Target: Peptidase S9 prolyl oligopeptidase catalytic domain-containing protein

Target sequence: MNARIPVVLAVVLTSALPLGARAAEPKPFPGPATKWQGFPKHDFKVGELEATVVVPEKALPGRPWVWRGEFFGAFADADVALVKAGWHLAYLKVPDLFGAPKAVKKWEAFYDAMVKDYGMHPKPGLIGLSRGGLYCMNWAAAHPDRTLAVYLDNAVCDFKSWPGGALKKLGASKSGSEAEWKKMLAAYEFKNDEEAIAYKLNPVDNLAPVAKAKLPLLLVYGDKDLAVPHVENSELLYNRYKALGGPGEQIVKPGQDHHPHGLKDVTPVVKFFTAALESKK

Starting binder: SEKEFQELYKYVMKEVGKMKTIKEIQKFLEKLVKKYAKESKALGNDDPIFLLNKVIDEVVEELMKNAKSLKEKQELNLLFFRLQSAIEKAVSEN

Predicted complex (target, then binder):
Amino acid sequence: MNARIPVVLAVVLTSALPLGARAAEPKPFPGPATKWQGFPKHDFKVGELEATVVVPEKALPGRPWVWRGEFFGAFADADVALVKAGWHLAYLKVPDLFGAPKAVKKWEAFYDAMVKDYGMHPKPGLIGLSRGGLYCMNWAAAHPDRTLAVYLDNAVCDFKSWPGGALKKLGASKSGSEAEWKKMLAAYEFKNDEEAIAYKLNPVDNLAPVAKAKLPLLLVYGDKDLAVPHVENSELLYNRYKALGGPGEQIVKPGQDHHPHGLKDVTPVVKFFTAALESKK
Amino acid sequence: SEKEFQELYKYVMKEVGKMKTIKEIQKFLEKLVKKYAKESKALGNDDPIFLLNKVIDEVVEELMKNAKSLKEKQELNLLFFRLQSAIEKAVSEN
């Protein structure tokens, strides 16, 4: 019995995905670097926005980065330790905007450049000292999917507490000033004090999207802070975050006022970001 | 370095100790901020202004410890804030 096996000429349809469908190669950071604590520092523009990036000697896998929300170079021992550990350190020069919606929009433009053009990790860690906390928490609430973790130090969590405080009969702080209050009104485009007082999206009021995303939150604060009272800011934020089931940590500095910011031993901050990076695997 | 920090800290504390008002202290420290930011620009290296920032932090912390009244503590907190704004402005212009 002759077994006939028909030879079927298979038409091999070769389909190759276009190479142009791949993400663009990361750009080098612009211009010659200066030095910052022995590391290359690049100052450059994203559109009209002035940005700073400090480059580690050897980046960790995935090019993780921390983003400072105001006060670049101030109380920066944790920043230095993170760069030494292989994190990029970034800063966008948009001061005096109090984390207002326009500040978040400027942060969006910088985020897009950092991720799409410079190949950075899609989830930055955030560092917020004092009023820098308004930037960090308002970003995290608007973009929880673009946030790794948030470290706050004596952070403003409600502008009614500071710069409002005793000046506006809104809290205990006596360190607010009419000049800072007016800057906050302008940043938020509030027409008057009543609009600012009625505003319901300060960090202490807007934790739900942050808690839903389970974003790690580290709060370091002094319990004698006369400028940014902990009971109106960090402690309140921590307690509300825990009540929503959020992964919050706190380190209380007994007897400490608003300054100095940070910890003398920055190891807990480095471990906090490292653990956040590892847990997303 | 630690030696450079201690030398600058001692100098600043000595000069501040001669001053009678927080306004005088603010004016003195703001001049140092401008000087060290200019030096950092000339070197292409932020370490001078970074060192001054650390010294200012420790100087104002020490002044806070020795403050005798709530009003004085409030004025020192305002001093901290103003100096941090001045440092950021000077670094941004550098």

All structures and outcomes here are computed predictions, not measurements.

## Mutant 1

Do D46T, E61R, L78S and F81V together improve the binder's fit to the target? No, predicted binding is far worse than for the starting design, which stays the reference (the best design so far).

In the reference, binder Asp46 forms a salt bridge with target Lys41, while Glu61, Leu78 and Phe81 meet target Pro260, Ser175 (faintly) and Trp162, respectively. The mutant cannot be placed reliably, so its contacts offer no explanation.

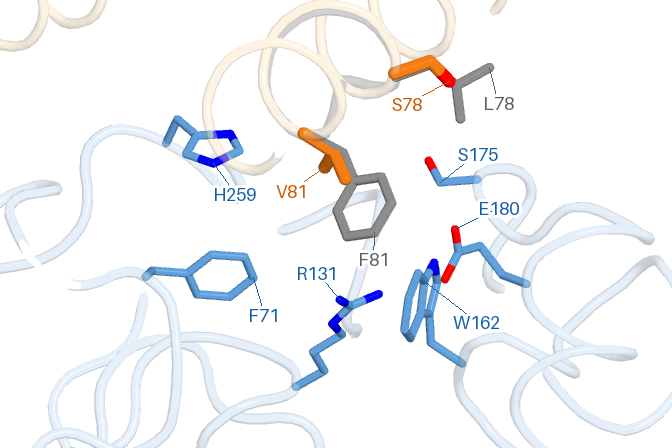
F81V and L78S, overlaid on the reference pose near target Trp162 and Ser175, with old side chains gray, new ones orange and target residues blue. These views use one predicted model apiece and draw its polar contacts as dashes; a bond that most other predictions lack is treated as absent in the text.

## Mutant 2

Does E88M weaken or strengthen association with the target? It weakens it in the model.

In helix 4, binder Glu88 hydrogen-bonds to target Tyr91, whereas methionine rests against target Phe71 and Phe72. Losing the polar bond may outweigh any relief from repulsion by target Glu70.

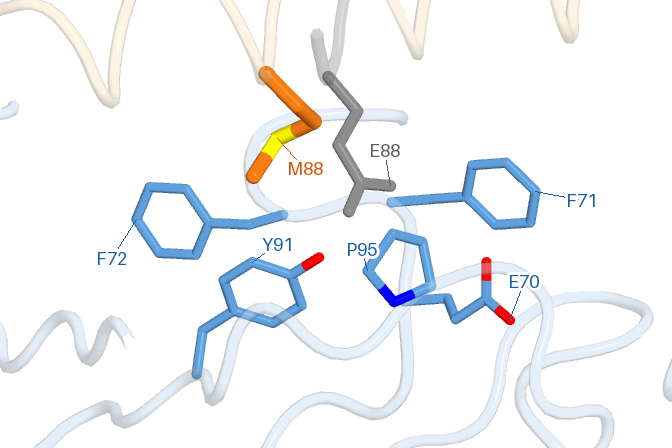
E88M beside target Glu70, Phe71, Phe72 and Tyr91.

## Mutant 3

Is N45W at least as good as the reference? Yes, it is predicted to surpass it and becomes the reference.

Both side chains at this loop position lie against target Lys35. The gain may come from tryptophan's broader surface or from adjustments elsewhere, including a new salt bridge between binder Lys73 and target Asp257.

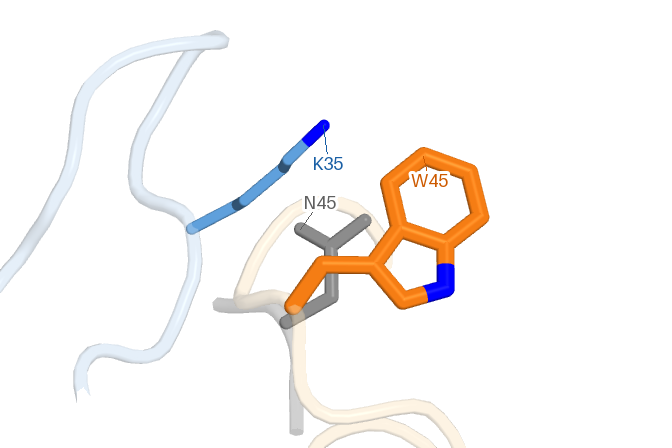
N45W beside target Lys35.

## Mutant 4

Does E61T improve complementarity? Yes, predicted binding improves greatly, and the mutation is carried forward.

Like glutamate, threonine at this helix 3 position sits against target His259 and Pro260. The unchanged partners do not explain the gain, though a compact, uncharged side chain may suit them better.

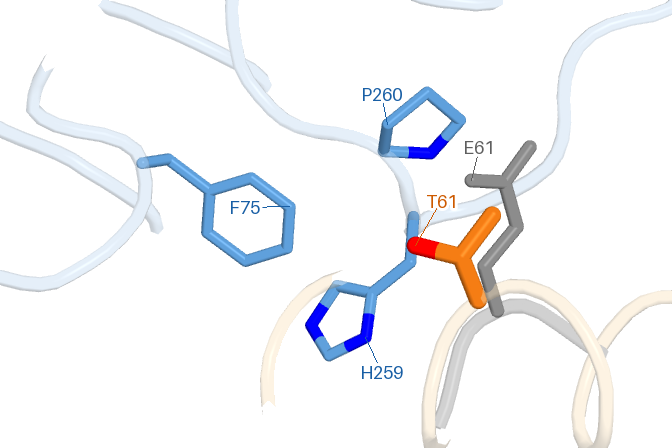
E61T near target His259 and Pro260.

## Mutant 5

Does D57F loosen or tighten the association? It loosens it sharply in the prediction.

Binder Asp57, in helix 3, hydrogen-bonds to the backbone of target Phe75. Phenylalanine still touches target Ala74 and Phe75 but cannot make that bond, which probably contributes to the loss.

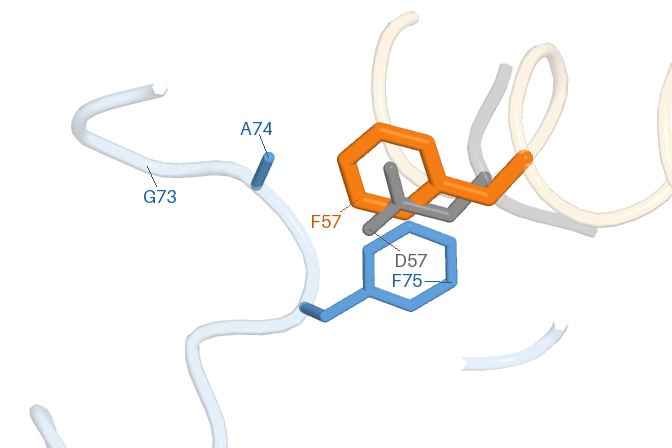
D57F beside target Gly73, Ala74 and Phe75.

## Mutant 6

Does a mutant with D57I, M64N, Q74V and S92D measure up to the reference? No, its predicted binding falls far short.

The binder shifts position. Its Ile57 loses the bond to target Phe75, Asn64 gives up methionine's packing against target His259, and Val74 loses hydrogen bonds to target Trp162 and Ala227. Binder Asp92 gains a salt bridge with target Lys93, apparently too little compensation.

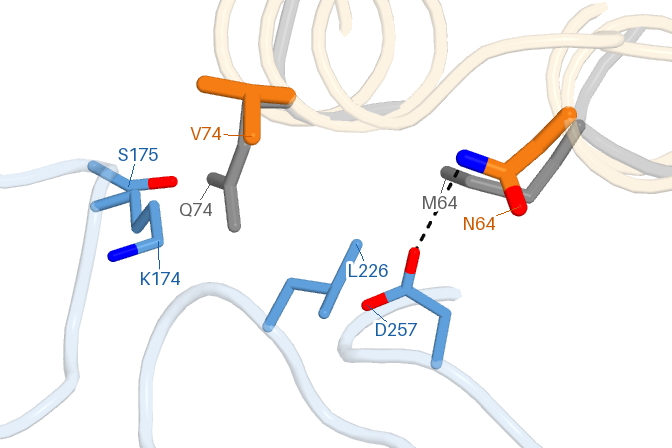
Q74V and M64N near target Lys174 and Asp257, with the reference overlaid on the new pose.

## Mutant 7

Do D46Y, D57N, F81M and Q84I improve the interface? No, modelled binding is much worse.

Binder Tyr46 loses the salt bridge to target Lys41, Asn57 the bond to target Phe75, and Met81 the contact with target Arg131. Binder Ile84 newly reaches target Ala74 and Phe75, but the individual effects cannot be separated.

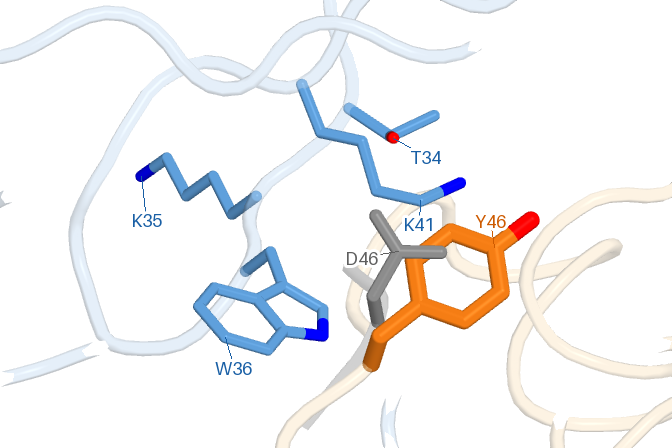
D46Y among target Thr34, Lys35, Trp36 and Lys41.

## Mutant 8

Does E93I weaken or strengthen binding? Neither, by prediction, so the reference stands.

Glu93, in the binder's tail, has no stable partner. Isoleucine settles against target Asp43, Phe44, Lys45 and Glu50, and its backbone bonds to Glu50. Losses elsewhere, including binder Ser92's bond to target Lys93, may offset this.

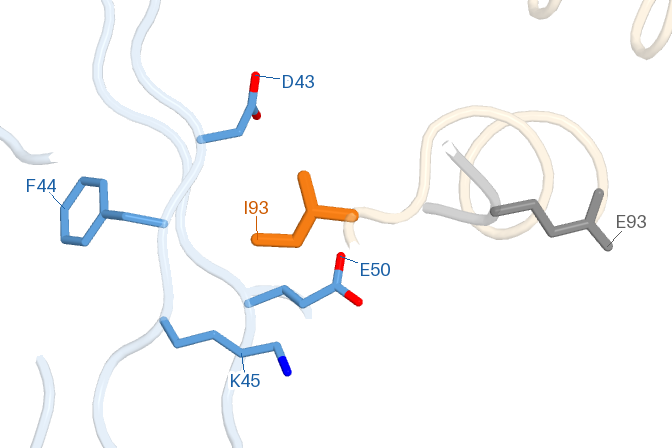
E93I near target Asp43, Phe44, Lys45 and Glu50, with the reference overlaid on the new pose.

## Mutant 9

Does combining W45N, N53Q, F80W and A86V meet the reference's standard? Yes, it roughly matches it in the model, but is not kept.

Binder Gln53 bonds to the backbone of target Phe72 instead of Gly73. Binder positions 45 and 80 keep their partners, and 86 still has no steady one. Opposing effects could be hidden here.

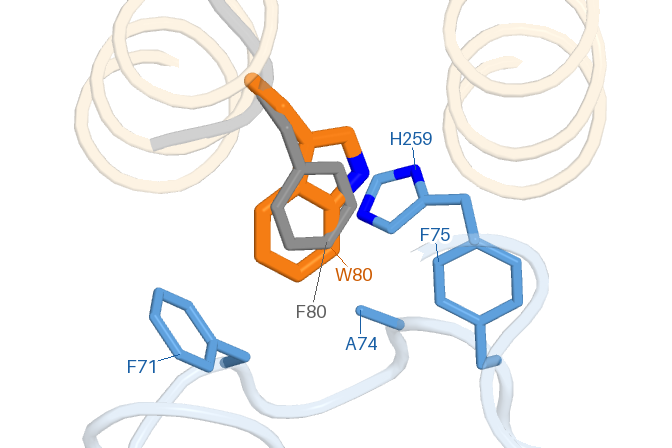
F80W among target Phe71, Ala74, Phe75 and His259.

## Mutant 10

Does D46G improve the fit? No, computed binding worsens.

At the start of helix 3, binder Asp46 bonds to target Thr34 and Lys35, leans on Trp36 and pairs with Lys41. Glycine only grazes Lys35, and binder Gly44 also loses its backbone bond there. The aspartate probably holds this stretch in place.

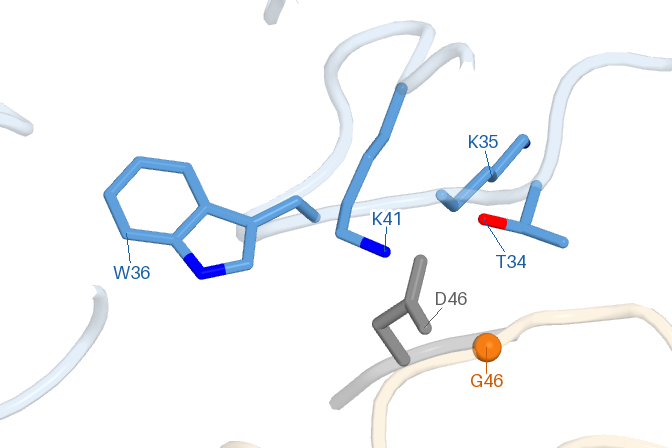
D46G near target Thr34, Lys35, Trp36 and Lys41.

## Mutant 11

Does F80W alone weaken or strengthen the association? It does neither in the prediction and is not kept.

Both rings reach from helix 4 to target Phe71, Ala74, Phe75 and His259. This largely aromatic patch seems to accept a bigger ring without rewarding it.

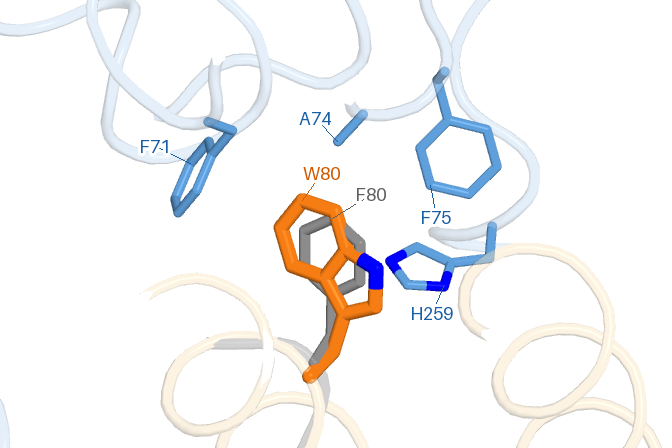
F80W beside target Phe71, Ala74, Phe75 and His259.

## Mutant 12

Does E88Q clear the bar set by the reference? Yes, predicted binding is about equal, and the reference stays.

Glutamine keeps the hydrogen bonds to target Tyr91 and Lys93 and adds one to Phe72's backbone. Together with E88M, this suggests that hydrogen bonding matters more here than charge.

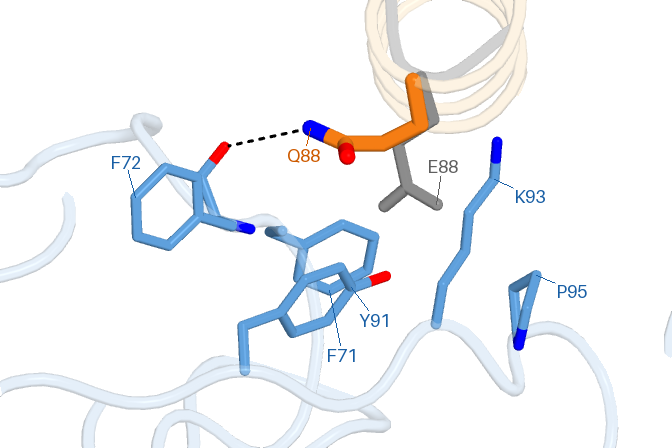
E88Q near target Phe72, Tyr91 and Lys93.

## Mutant 13

Do G44H, F50L, D57Y and T61S improve complementarity? No, predicted binding drops steeply.

Binder His44 and Tyr57 lose bonds to the target backbone at Lys35 and Phe75. Binder Leu50 lacks phenylalanine's reach to target Ala76 and Val80, and Ser61 only brushes target His259. Any of these could contribute.

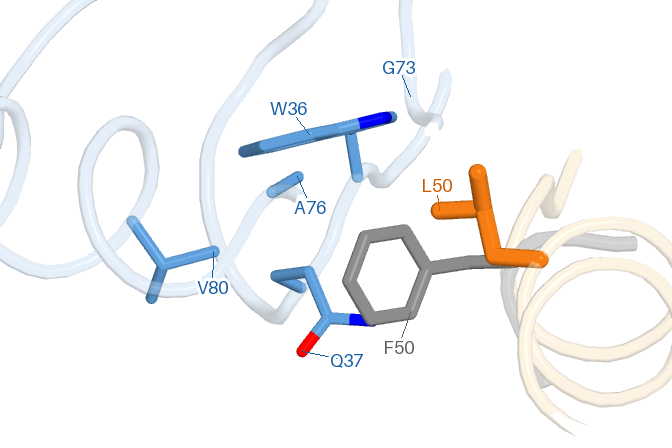
F50L among target Trp36, Gln37, Ala76 and Val80.

## Mutant 14

Does T61Q weaken or strengthen binding? It weakens it greatly in the model.

Glutamine still meets target His259 and Pro260, but distant bonds from binder Asp46 and Asp47 to target Thr34 and Gln37 disappear. Since glutamine and glutamate both trail threonine, size or shape probably matters more than charge.

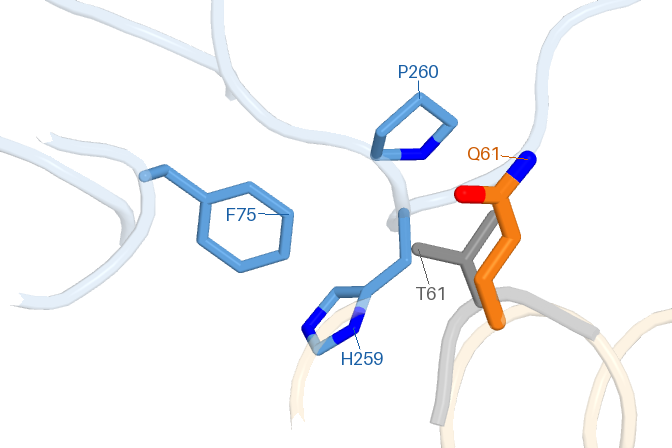
T61Q near target His259 and Pro260.

## Mutant 15

Is a mutant with W45N, N77L, V91T and E93I at least as good as the reference? Yes, it is predicted to be better and becomes the reference.

In helix 4, binder Leu77 packs against target Trp162 and His258, which asparagine only skims, so a nonpolar side chain may suit these rings. Binder Ile93 again meets the target strand around Phe44, Thr91 grazes target Lys93, and Asn45 still touches target Lys35. E93I is neutral alone, making Leu77 a plausible contributor, but no mutant isolates it.

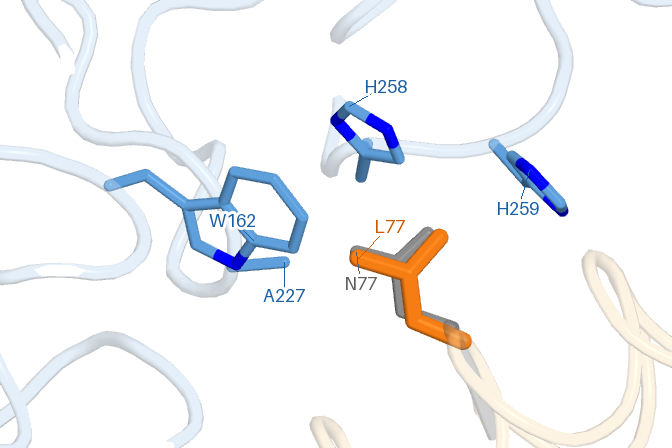
N77L among target Trp162, Ala227, His258 and His259.

## Mutant 16

Do D46L, L70I, L78F and E88W improve the interface? No, predicted binding is far worse.

The mutations remove the binder's polar partners for target Lys41 and Tyr91 and replace its leucines against target Leu226 and Glu180. No dependable pose emerges, so the cause remains uncertain.

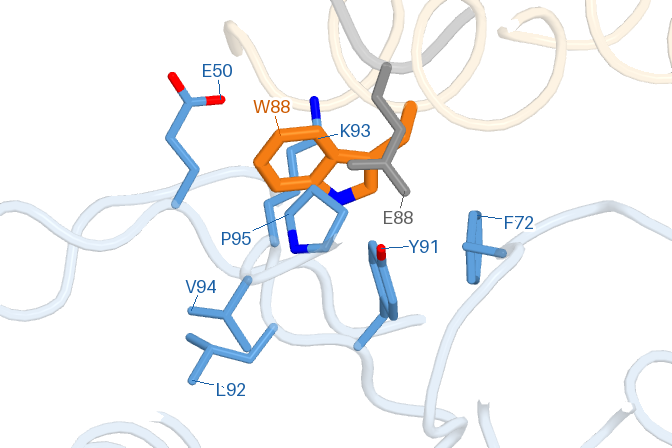
E88W overlaid on the reference pose near target Phe72, Tyr91 and Lys93.

## What the predictions favor

Mutant 15 ranks best overall. It differs from the start by E61T, N77L, V91T and E93I, with far better predicted binding and a confidently modelled interface.

Final binder: SEKEFQELYKYVMKEVGKMKTIKEIQKFLEKLVKKYAKESKALGNDDPIFLLNKVIDEVVTELMKNAKSLKEKQELLLLFFRLQSAIEKATSIN

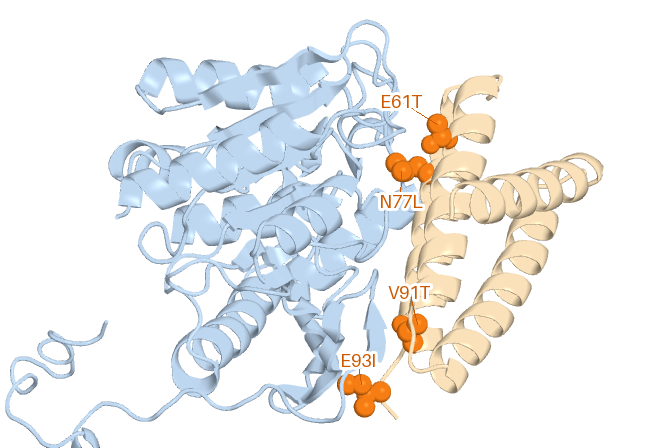
The final complex, with the target pale blue, the binder pale orange and side chains that differ from the start as orange spheres.

The predictions favor polar anchors on the binder: Asp46 facing target Lys41, Asp57 facing the backbone of target Phe75, and glutamate or glutamine at 88 facing target Tyr91. The clearest single gain is compact threonine at 61, against target His259 and Pro260.

For packing, the best model keeps binder Phe50 against target Trp36 and Phe81 against target Trp162, while position 80 accepts phenylalanine or tryptophan. Leucine at 77 and isoleucine at 93 are favored only as part of a combination. Tryptophan at 45 helps alone, though the best design does without it.

The predictions argue against glycine at binder position 46, phenylalanine at 57, long polar side chains at 61 and methionine at 88. Every mutant that replaces Asp46 or Asp57 fares worse, although most carry other mutations too.